The target was a DUF6415 family natural product biosynthesis protein from Streptomyces.

Target sequence: MHTSTHTVLHDPDGLIEAELPLDREPYECLVKAVLAWTGEDTLAERDYEQIGLQLTGHARAVASDVRRRANQLPKDSGPRALADVVLREAEGRLSTTLEGTVRCVQNRARLVRALYERLDRLEAAALAPEKVAPSSS

Starting binder sequence: MSVEKLTREELEEILERSYEMAERLKDTPDFPPTFYSYILEYIKLYKKGKLTYRQIQKLVAIYLDLKILDKQDERRKRKRRRRR

All structures and effects came from computing and comparing predictions, not from measurement.

The first mutant of the binder carried phenylalanine in place of Ala61, proline in place of Leu64 and methionine in place of Ile68. Predicted affinity fell sharply. The original residues, all in helix 3, had rested against the target: Ala61 on Tyr27, Leu64 on Gln50 and Ile51, and Ile68 on Ala33, Trp37 and Ile51. No reliable complex emerged for the mutant. Proline, which cannot donate a backbone hydrogen bond, may have disrupted the helix, although it was not tested alone. The starting binder remained the working design.

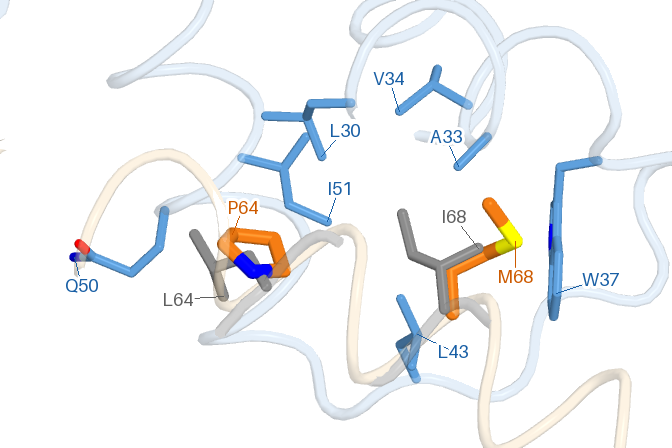
Methionine in place of Ile68 and proline in place of Leu64, overlaid on the earlier pose, with old side chains gray, new ones orange, and target residues including Trp37, Gln50 and Ile51 blue. The close-ups each come from a single predicted structure, whose polar contacts are dashed; the description keeps to bonds found in a majority of the models.

Isoleucine in place of Tyr53, threonine in place of Gln57 and leucine in place of Val60 were together predicted to be very harmful. Tyr53, in helix 3, had lain against target Val8 and Ile16 and hydrogen-bonded to the backbone of target His10, while the other two only grazed the surface. The mutant could not be placed with confidence. Losing the ring and its hydroxyl was one possible cause.

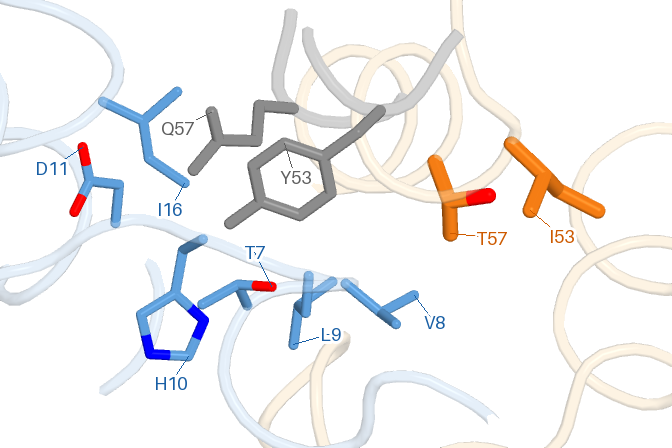
Isoleucine in place of Tyr53 and threonine in place of Gln57, overlaid near target Val8, His10 and Ile16.

With leucine in place of Ile56 and glutamate in place of Arg75, predicted affinity dropped steeply. In helix 3, Ile56 had only brushed target Val8, but Arg75 had formed a salt bridge with target Glu40. Reversing that charge could have turned attraction into repulsion, though there was no dependable pose to inspect.

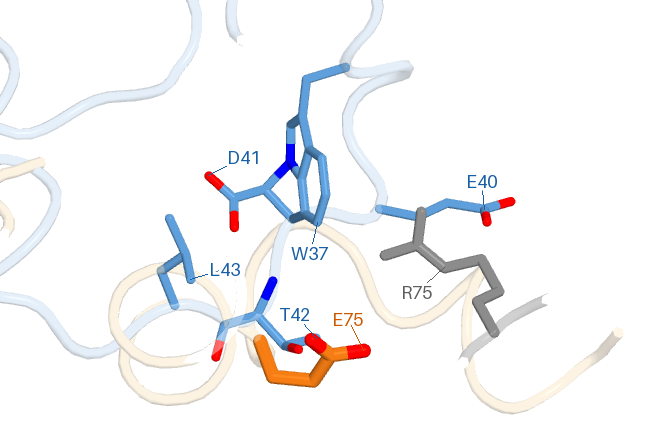
Glutamate in place of Arg75, overlaid near target Trp37, Glu40 and Asp41.

Asparagine in place of Tyr53, paired with glutamine in place of Ala61, lowered predicted affinity greatly. The mutant's position on the target was uncertain. Asparagine offered less nonpolar surface to target Val8 and Ile16, and glutamine put a longer, polar side chain where a methyl group had met target Tyr27. Either could have contributed.

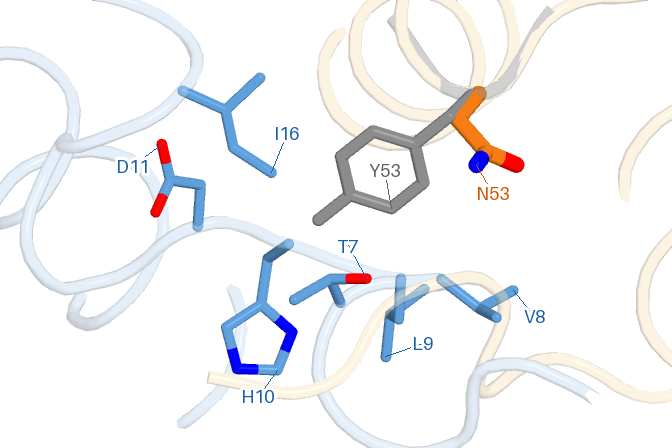
Asparagine in place of Tyr53, overlaid near target Val8, His10 and Ile16.

The next mutant had leucine in place of Phe35 and isoleucine in place of Ala61, a pair predicted to be harmless. In helix 2, Phe35 had covered target Pro26 and Cys29, whereas leucine scarcely reached Cys29. As the binder shifted, Ile61 kept the contact with target Tyr27 and added Pro26, Leu30 and Gln54. The gain may have offset the loss, and neither mutation was kept.

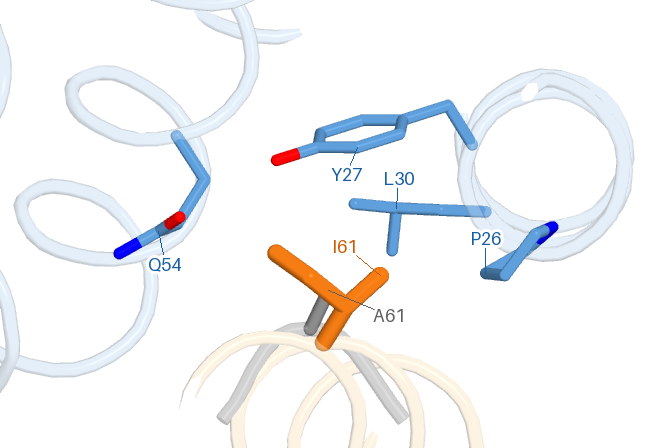
Isoleucine in place of Ala61, with target Pro26, Tyr27, Leu30 and Gln54.

When isoleucine in place of Tyr53 and leucine in place of Val60 were combined with tryptophan in place of Gln72, predicted affinity fell. Gln72, in helix 3, had only skimmed target Ala33, Ala36 and Trp37. No trustworthy pose showed whether the larger tryptophan could use that patch, and the tyrosine that had met target Val8, His10 and Ile16 was again absent.

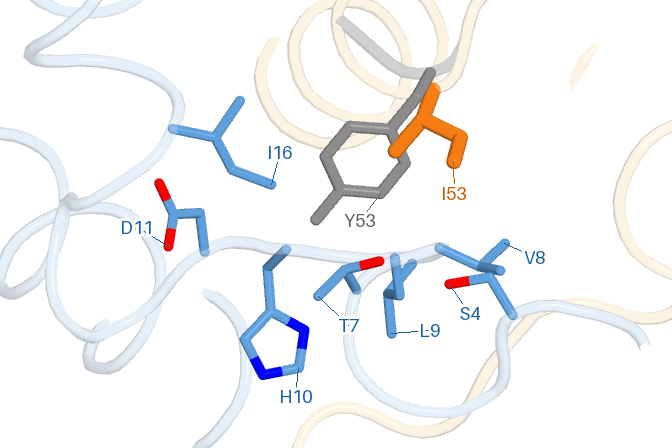
Isoleucine in place of Tyr53, overlaid near target Val8, Leu9, His10 and Ile16.

Glutamine in place of both Leu64 and Lys71 was predicted to be strongly harmful. Leu64 had nestled against target Gln50 and Ile51, while Lys71, two turns along the helix, hardly met target Thr42. The new contacts could not be established, but a polar amide was plausibly a poor substitute for leucine against the hydrocarbon side chain of target Ile51.

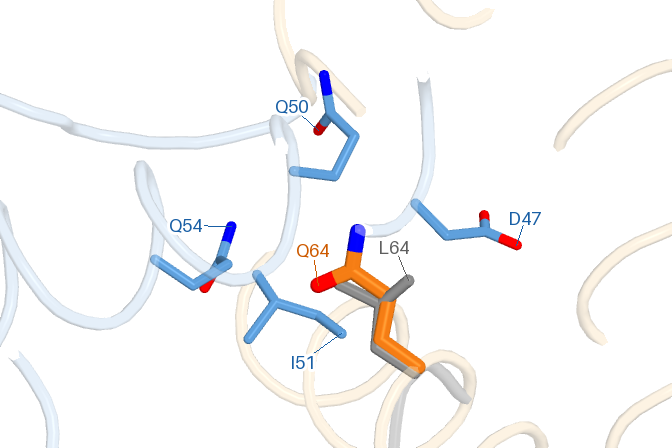
Glutamine in place of Leu64, overlaid near target Asp47, Gln50, Ile51 and Gln54.

Threonine in place of Glu4, aspartate in place of Phe35 and histidine in place of Arg54 reduced predicted affinity. Glu4, in a loop, had paired backbones with target Leu9. Phe35 had contacted target Pro26 and Cys29, and Arg54 had leaned on target Leu20. Putting a charge against a nonpolar patch may have made Asp35 costly, but with three mutations and no firm pose the cause stayed open.

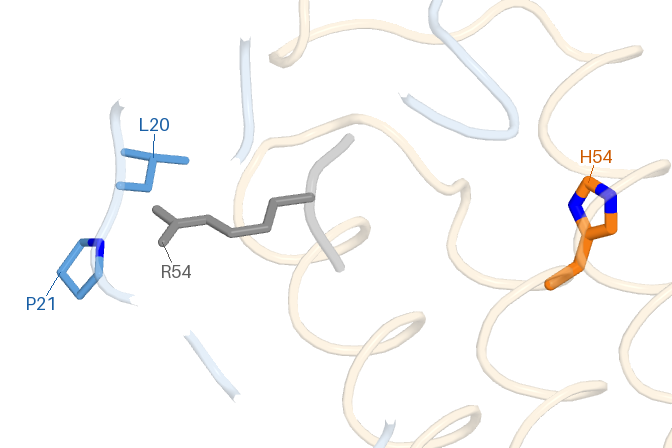
Histidine in place of Arg54, overlaid near target Leu20 and Pro21.

Arginine in place of Tyr38 came next, with leucine in place of Ile56, and predicted affinity fell a long way. Tyr38, in helix 2, had made only glancing contact with target Asp23, Glu25 and Pro26, as had Ile56 with target Val8. These light contacts did not explain the loss, and the mutant gave no reliable complex.

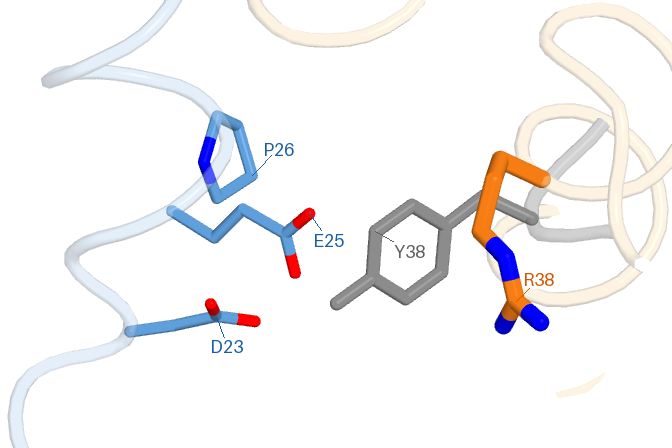
Arginine in place of Tyr38, overlaid near target Asp23, Glu25 and Pro26.

A mutant with proline in place of Lys67 and glycine in place of Arg75 had far lower predicted affinity. The old side chains had formed salt bridges with target Asp47 and Glu40, respectively. Both replacements removed a positive charge, and both tend to destabilize helices, so either effect could have accounted for the lack of a settled pose.

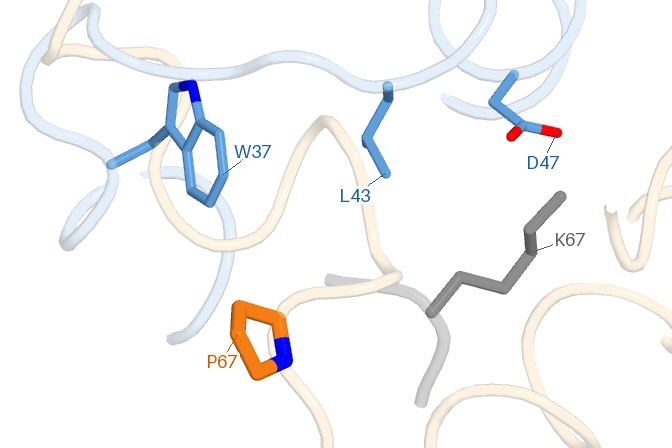
Proline in place of Lys67, overlaid near target Trp37, Leu43 and Asp47.

With glutamate in place of Arg8 and serine in place of Lys58, predicted affinity rose sharply. Position 8, in helix 1, had no lasting target contact before or after. In helix 3, Lys58 had formed a salt bridge with target Asp23, whereas serine only grazed Asp23 and Pro26. Binder Ala61, however, now reached target Pro26. The smaller side chain may have let the helix seat better, repaying the lost salt bridge, although an indirect effect of Glu8 could not be excluded. This mutant became the working design.

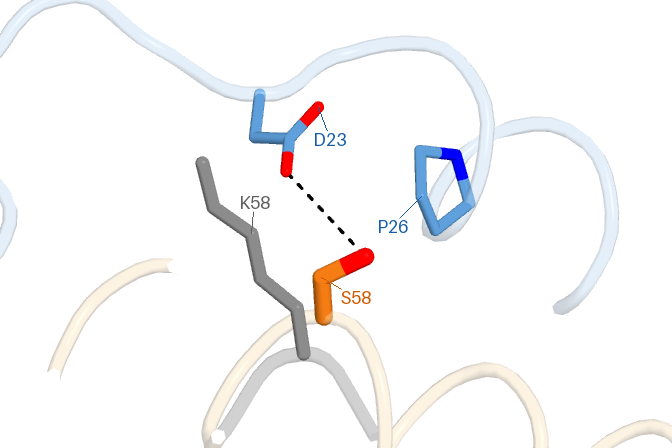
Serine in place of Lys58, with target Asp23 and Pro26.

On this background, arginine in place of Tyr53 and glutamate in place of Gln57 were predicted to be very harmful. Tyr53 by now only brushed target Val8, and Gln57 lightly touched target Tyr27 and Gln54. The mutant could not be positioned reliably. A negative charge at position 57 may have been poorly tolerated beside those uncharged residues.

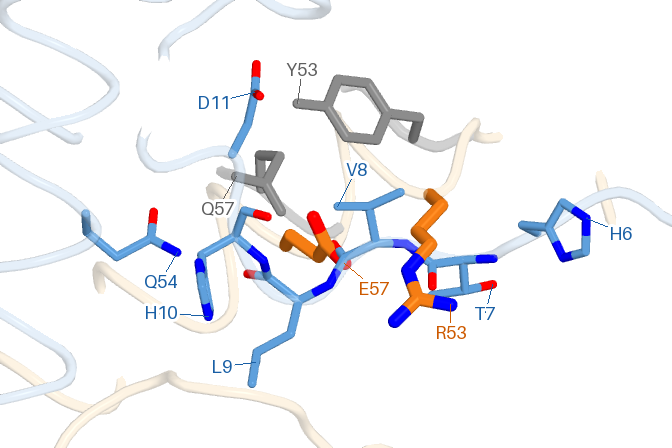
Glutamate in place of Gln57 and arginine in place of Tyr53, overlaid near target Val8, Asp11 and Gln54.

Asparagine in place of Lys5 and isoleucine in place of Leu6 left predicted affinity essentially unchanged. Neither loop position held a steady contact with the target in either design, which fitted the outcome. The binder shifted and its Tyr38 settled against target Glu25, but the mutations were not retained.

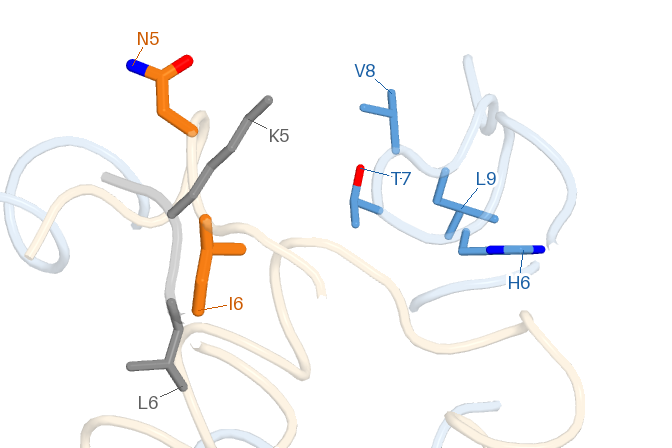
Asparagine in place of Lys5 and isoleucine in place of Leu6, with target His6, Thr7, Val8 and Leu9.

Isoleucine in place of Leu6, this time with arginine in place of Tyr53, was predicted to be harmless. Position 6 stayed unengaged, while position 53 traded its faint contact with target Val8 for a hydrogen bond from its backbone to target Glu17. Binder Arg54 made a similar bond, and binder Tyr42 bonded to target Asp23. The added bonds brought no net predicted benefit, and the working design stood.

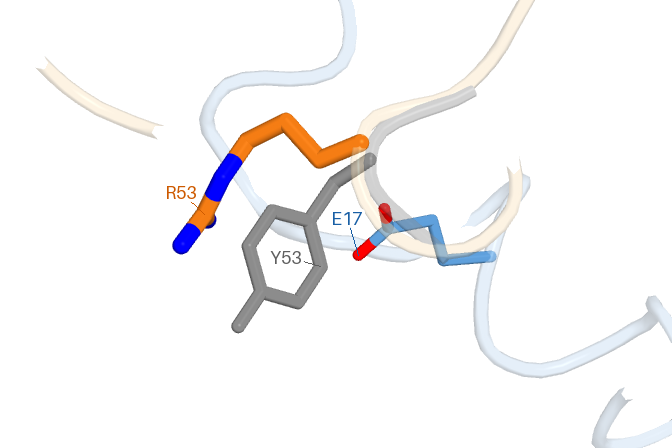
Arginine in place of Tyr53 near target Glu17, with the old binder overlaid on the new pose.

Arginine in place of Pro32 and glutamate in place of Tyr53 sent predicted affinity steeply down. Arg32 kept the loop's contact with target Cys29 but brought its positive charge close to target Lys32, a likely source of repulsion. Glu53 found no steady partner. In the shifted complex, binder Tyr38 gained packing against target Glu25 while binder Thr34 lost it.

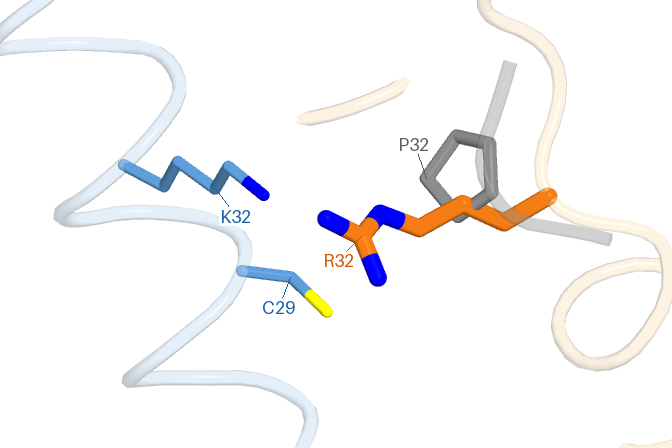
Arginine in place of Pro32, with target Cys29 and Lys32.

The combination of alanine in place of Leu6 and histidine in place of Gln57 was predicted to be highly harmful. No convincing pose was found. Leu6 had lacked a stable contact and had tolerated isoleucine, so suspicion fell on position 57, where a rigid ring may have fitted badly beside target Tyr27 and Gln54.

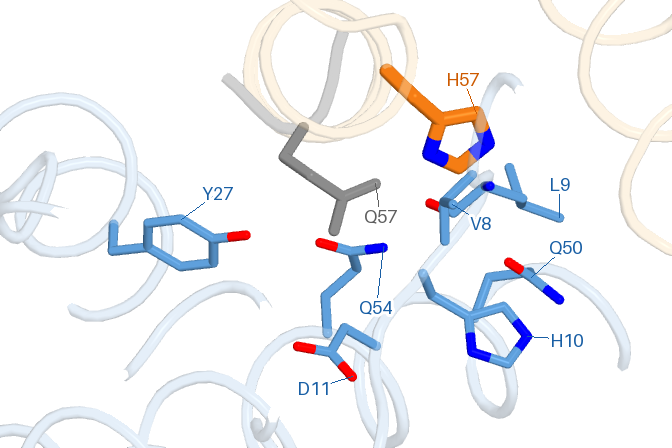
Histidine in place of Gln57, overlaid near target Tyr27, Gln50 and Gln54.

Another mutant carried methionine in place of Leu6, arginine in place of Tyr53 and tyrosine in place of Leu64. Predicted affinity rose. Met6 made no steady contact, and Arg53 only skimmed target Asp11 and Glu17. Leu64 had touched target Gln50, Ile51 and Gln54; in the shifted pose, tyrosine lay against Asp47, Gln50 and Ile51. A nonpolar ring with a polar tip plausibly suited this mixed surface, though its contribution was not isolated. All three mutations entered the working design.

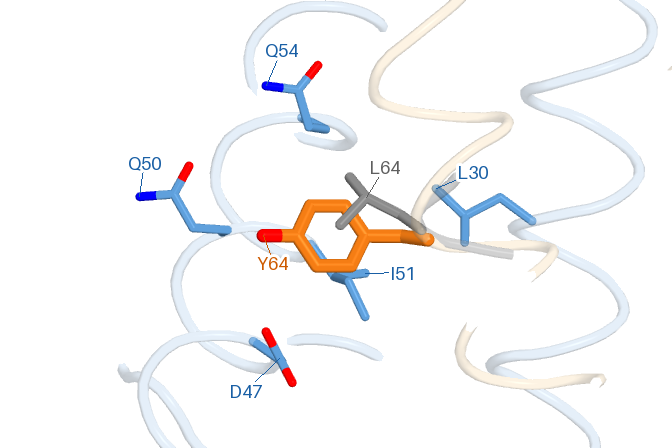
Tyrosine in place of Leu64, with target Asp47, Gln50, Ile51 and Gln54.

With asparagine in place of Ser2 and methionine in place of Leu51, both in loops, predicted affinity declined. Position 2 remained without a steady partner. Leu51 had scarcely met target Val8, whereas Met51 paired backbones with target Leu9. The backbone of binder Met1 also bonded to target Gln54, and binder Ser58 pressed against target Pro26. These gains did not explain the decline, and the mutant was set aside.

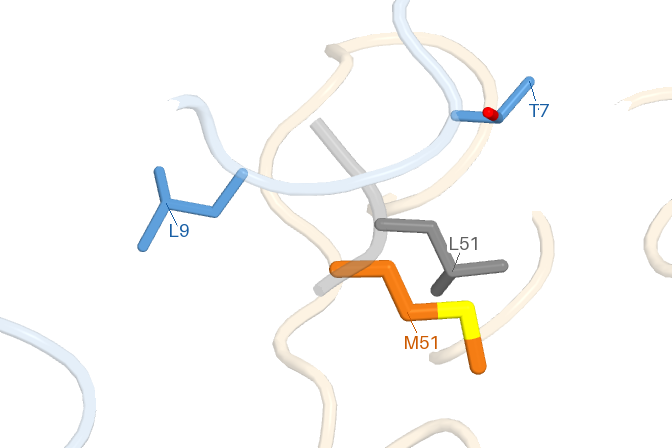
Methionine in place of Leu51, with target Thr7 and Leu9.

Arginine in place of Tyr38, together with leucine in place of Val60, was predicted to be helpful. Arg38 preserved the tyrosine's contact with target Pro26 and added salt bridges to target Asp23 and Glu25, while Leu60, like valine, rested on target Gln54. As the pose shifted, binder Arg54 settled on target Leu20 and bonded to the backbones of Leu20 and Pro21, and binder Asp65 lost its bond to the backbone of target Leu30. Charge pairing was a likely contributor. Yet each mutation had appeared in earlier mutants predicted to be harmful, suggesting that the accompanying residues mattered. Both were kept.

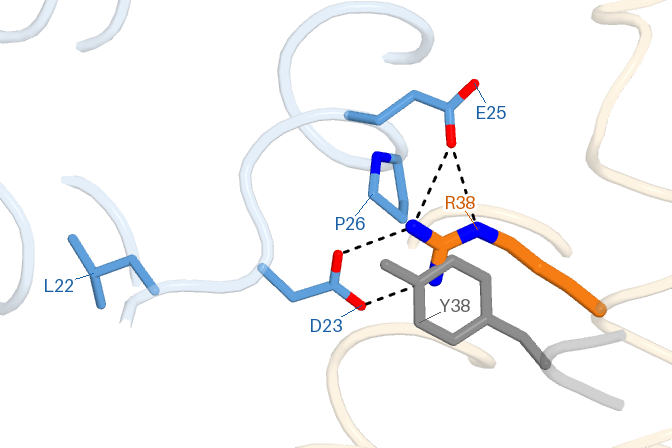
Arginine in place of Tyr38, with target Leu22, Asp23, Glu25 and Pro26.

This mutant was the best design overall, with far higher predicted affinity than the start and a confidently modelled interface. Its new residues were Met6, Glu8, Arg38, Arg53, Ser58, Leu60 and Tyr64.

Final binder sequence: MSVEKMTEEELEEILERSYEMAERLKDTPDFPPTFYSRILEYIKLYKKGKLTRRQIQSLLAIYYDLKILDKQDERRKRKRRRRR

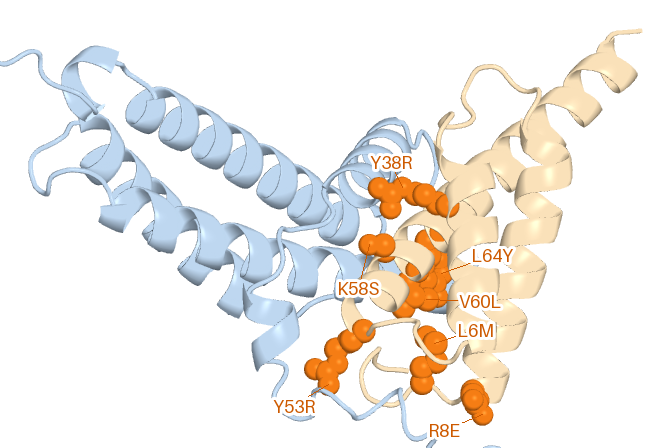
The final complex, with the target pale blue, the binder pale orange and side chains that differ from the start shown as orange spheres.

The predictions favored a binder that laid an unbroken helix 3 along the target, with largely nonpolar side chains at the center. Binder Ala61 met target Pro26 and Tyr27, binder Tyr64 met target Gln50 and Ile51, and binder Ile68 met target Ala33, Trp37 and Ile51. Binder Pro32 and the aromatic Phe35 extended this packing over target Cys29. Around that center, the favored design set positive side chains against target acids: Arg38 against Asp23 and Glu25, and Lys67 against Asp47. It also kept arginine at binder position 54 to bond with the target backbone and glutamine at 57, and it had a small serine at 58 even though lysine there had offered a salt bridge.

The predictions argued against proline in helix 3, glutamine at binder positions 61 or 64, a negative charge at 35 or 75, replacement of Gln57, and a positive charge at 32 beside target Lys32. Because every mutant carried several mutations, each of these preferences remained an inference from combinations.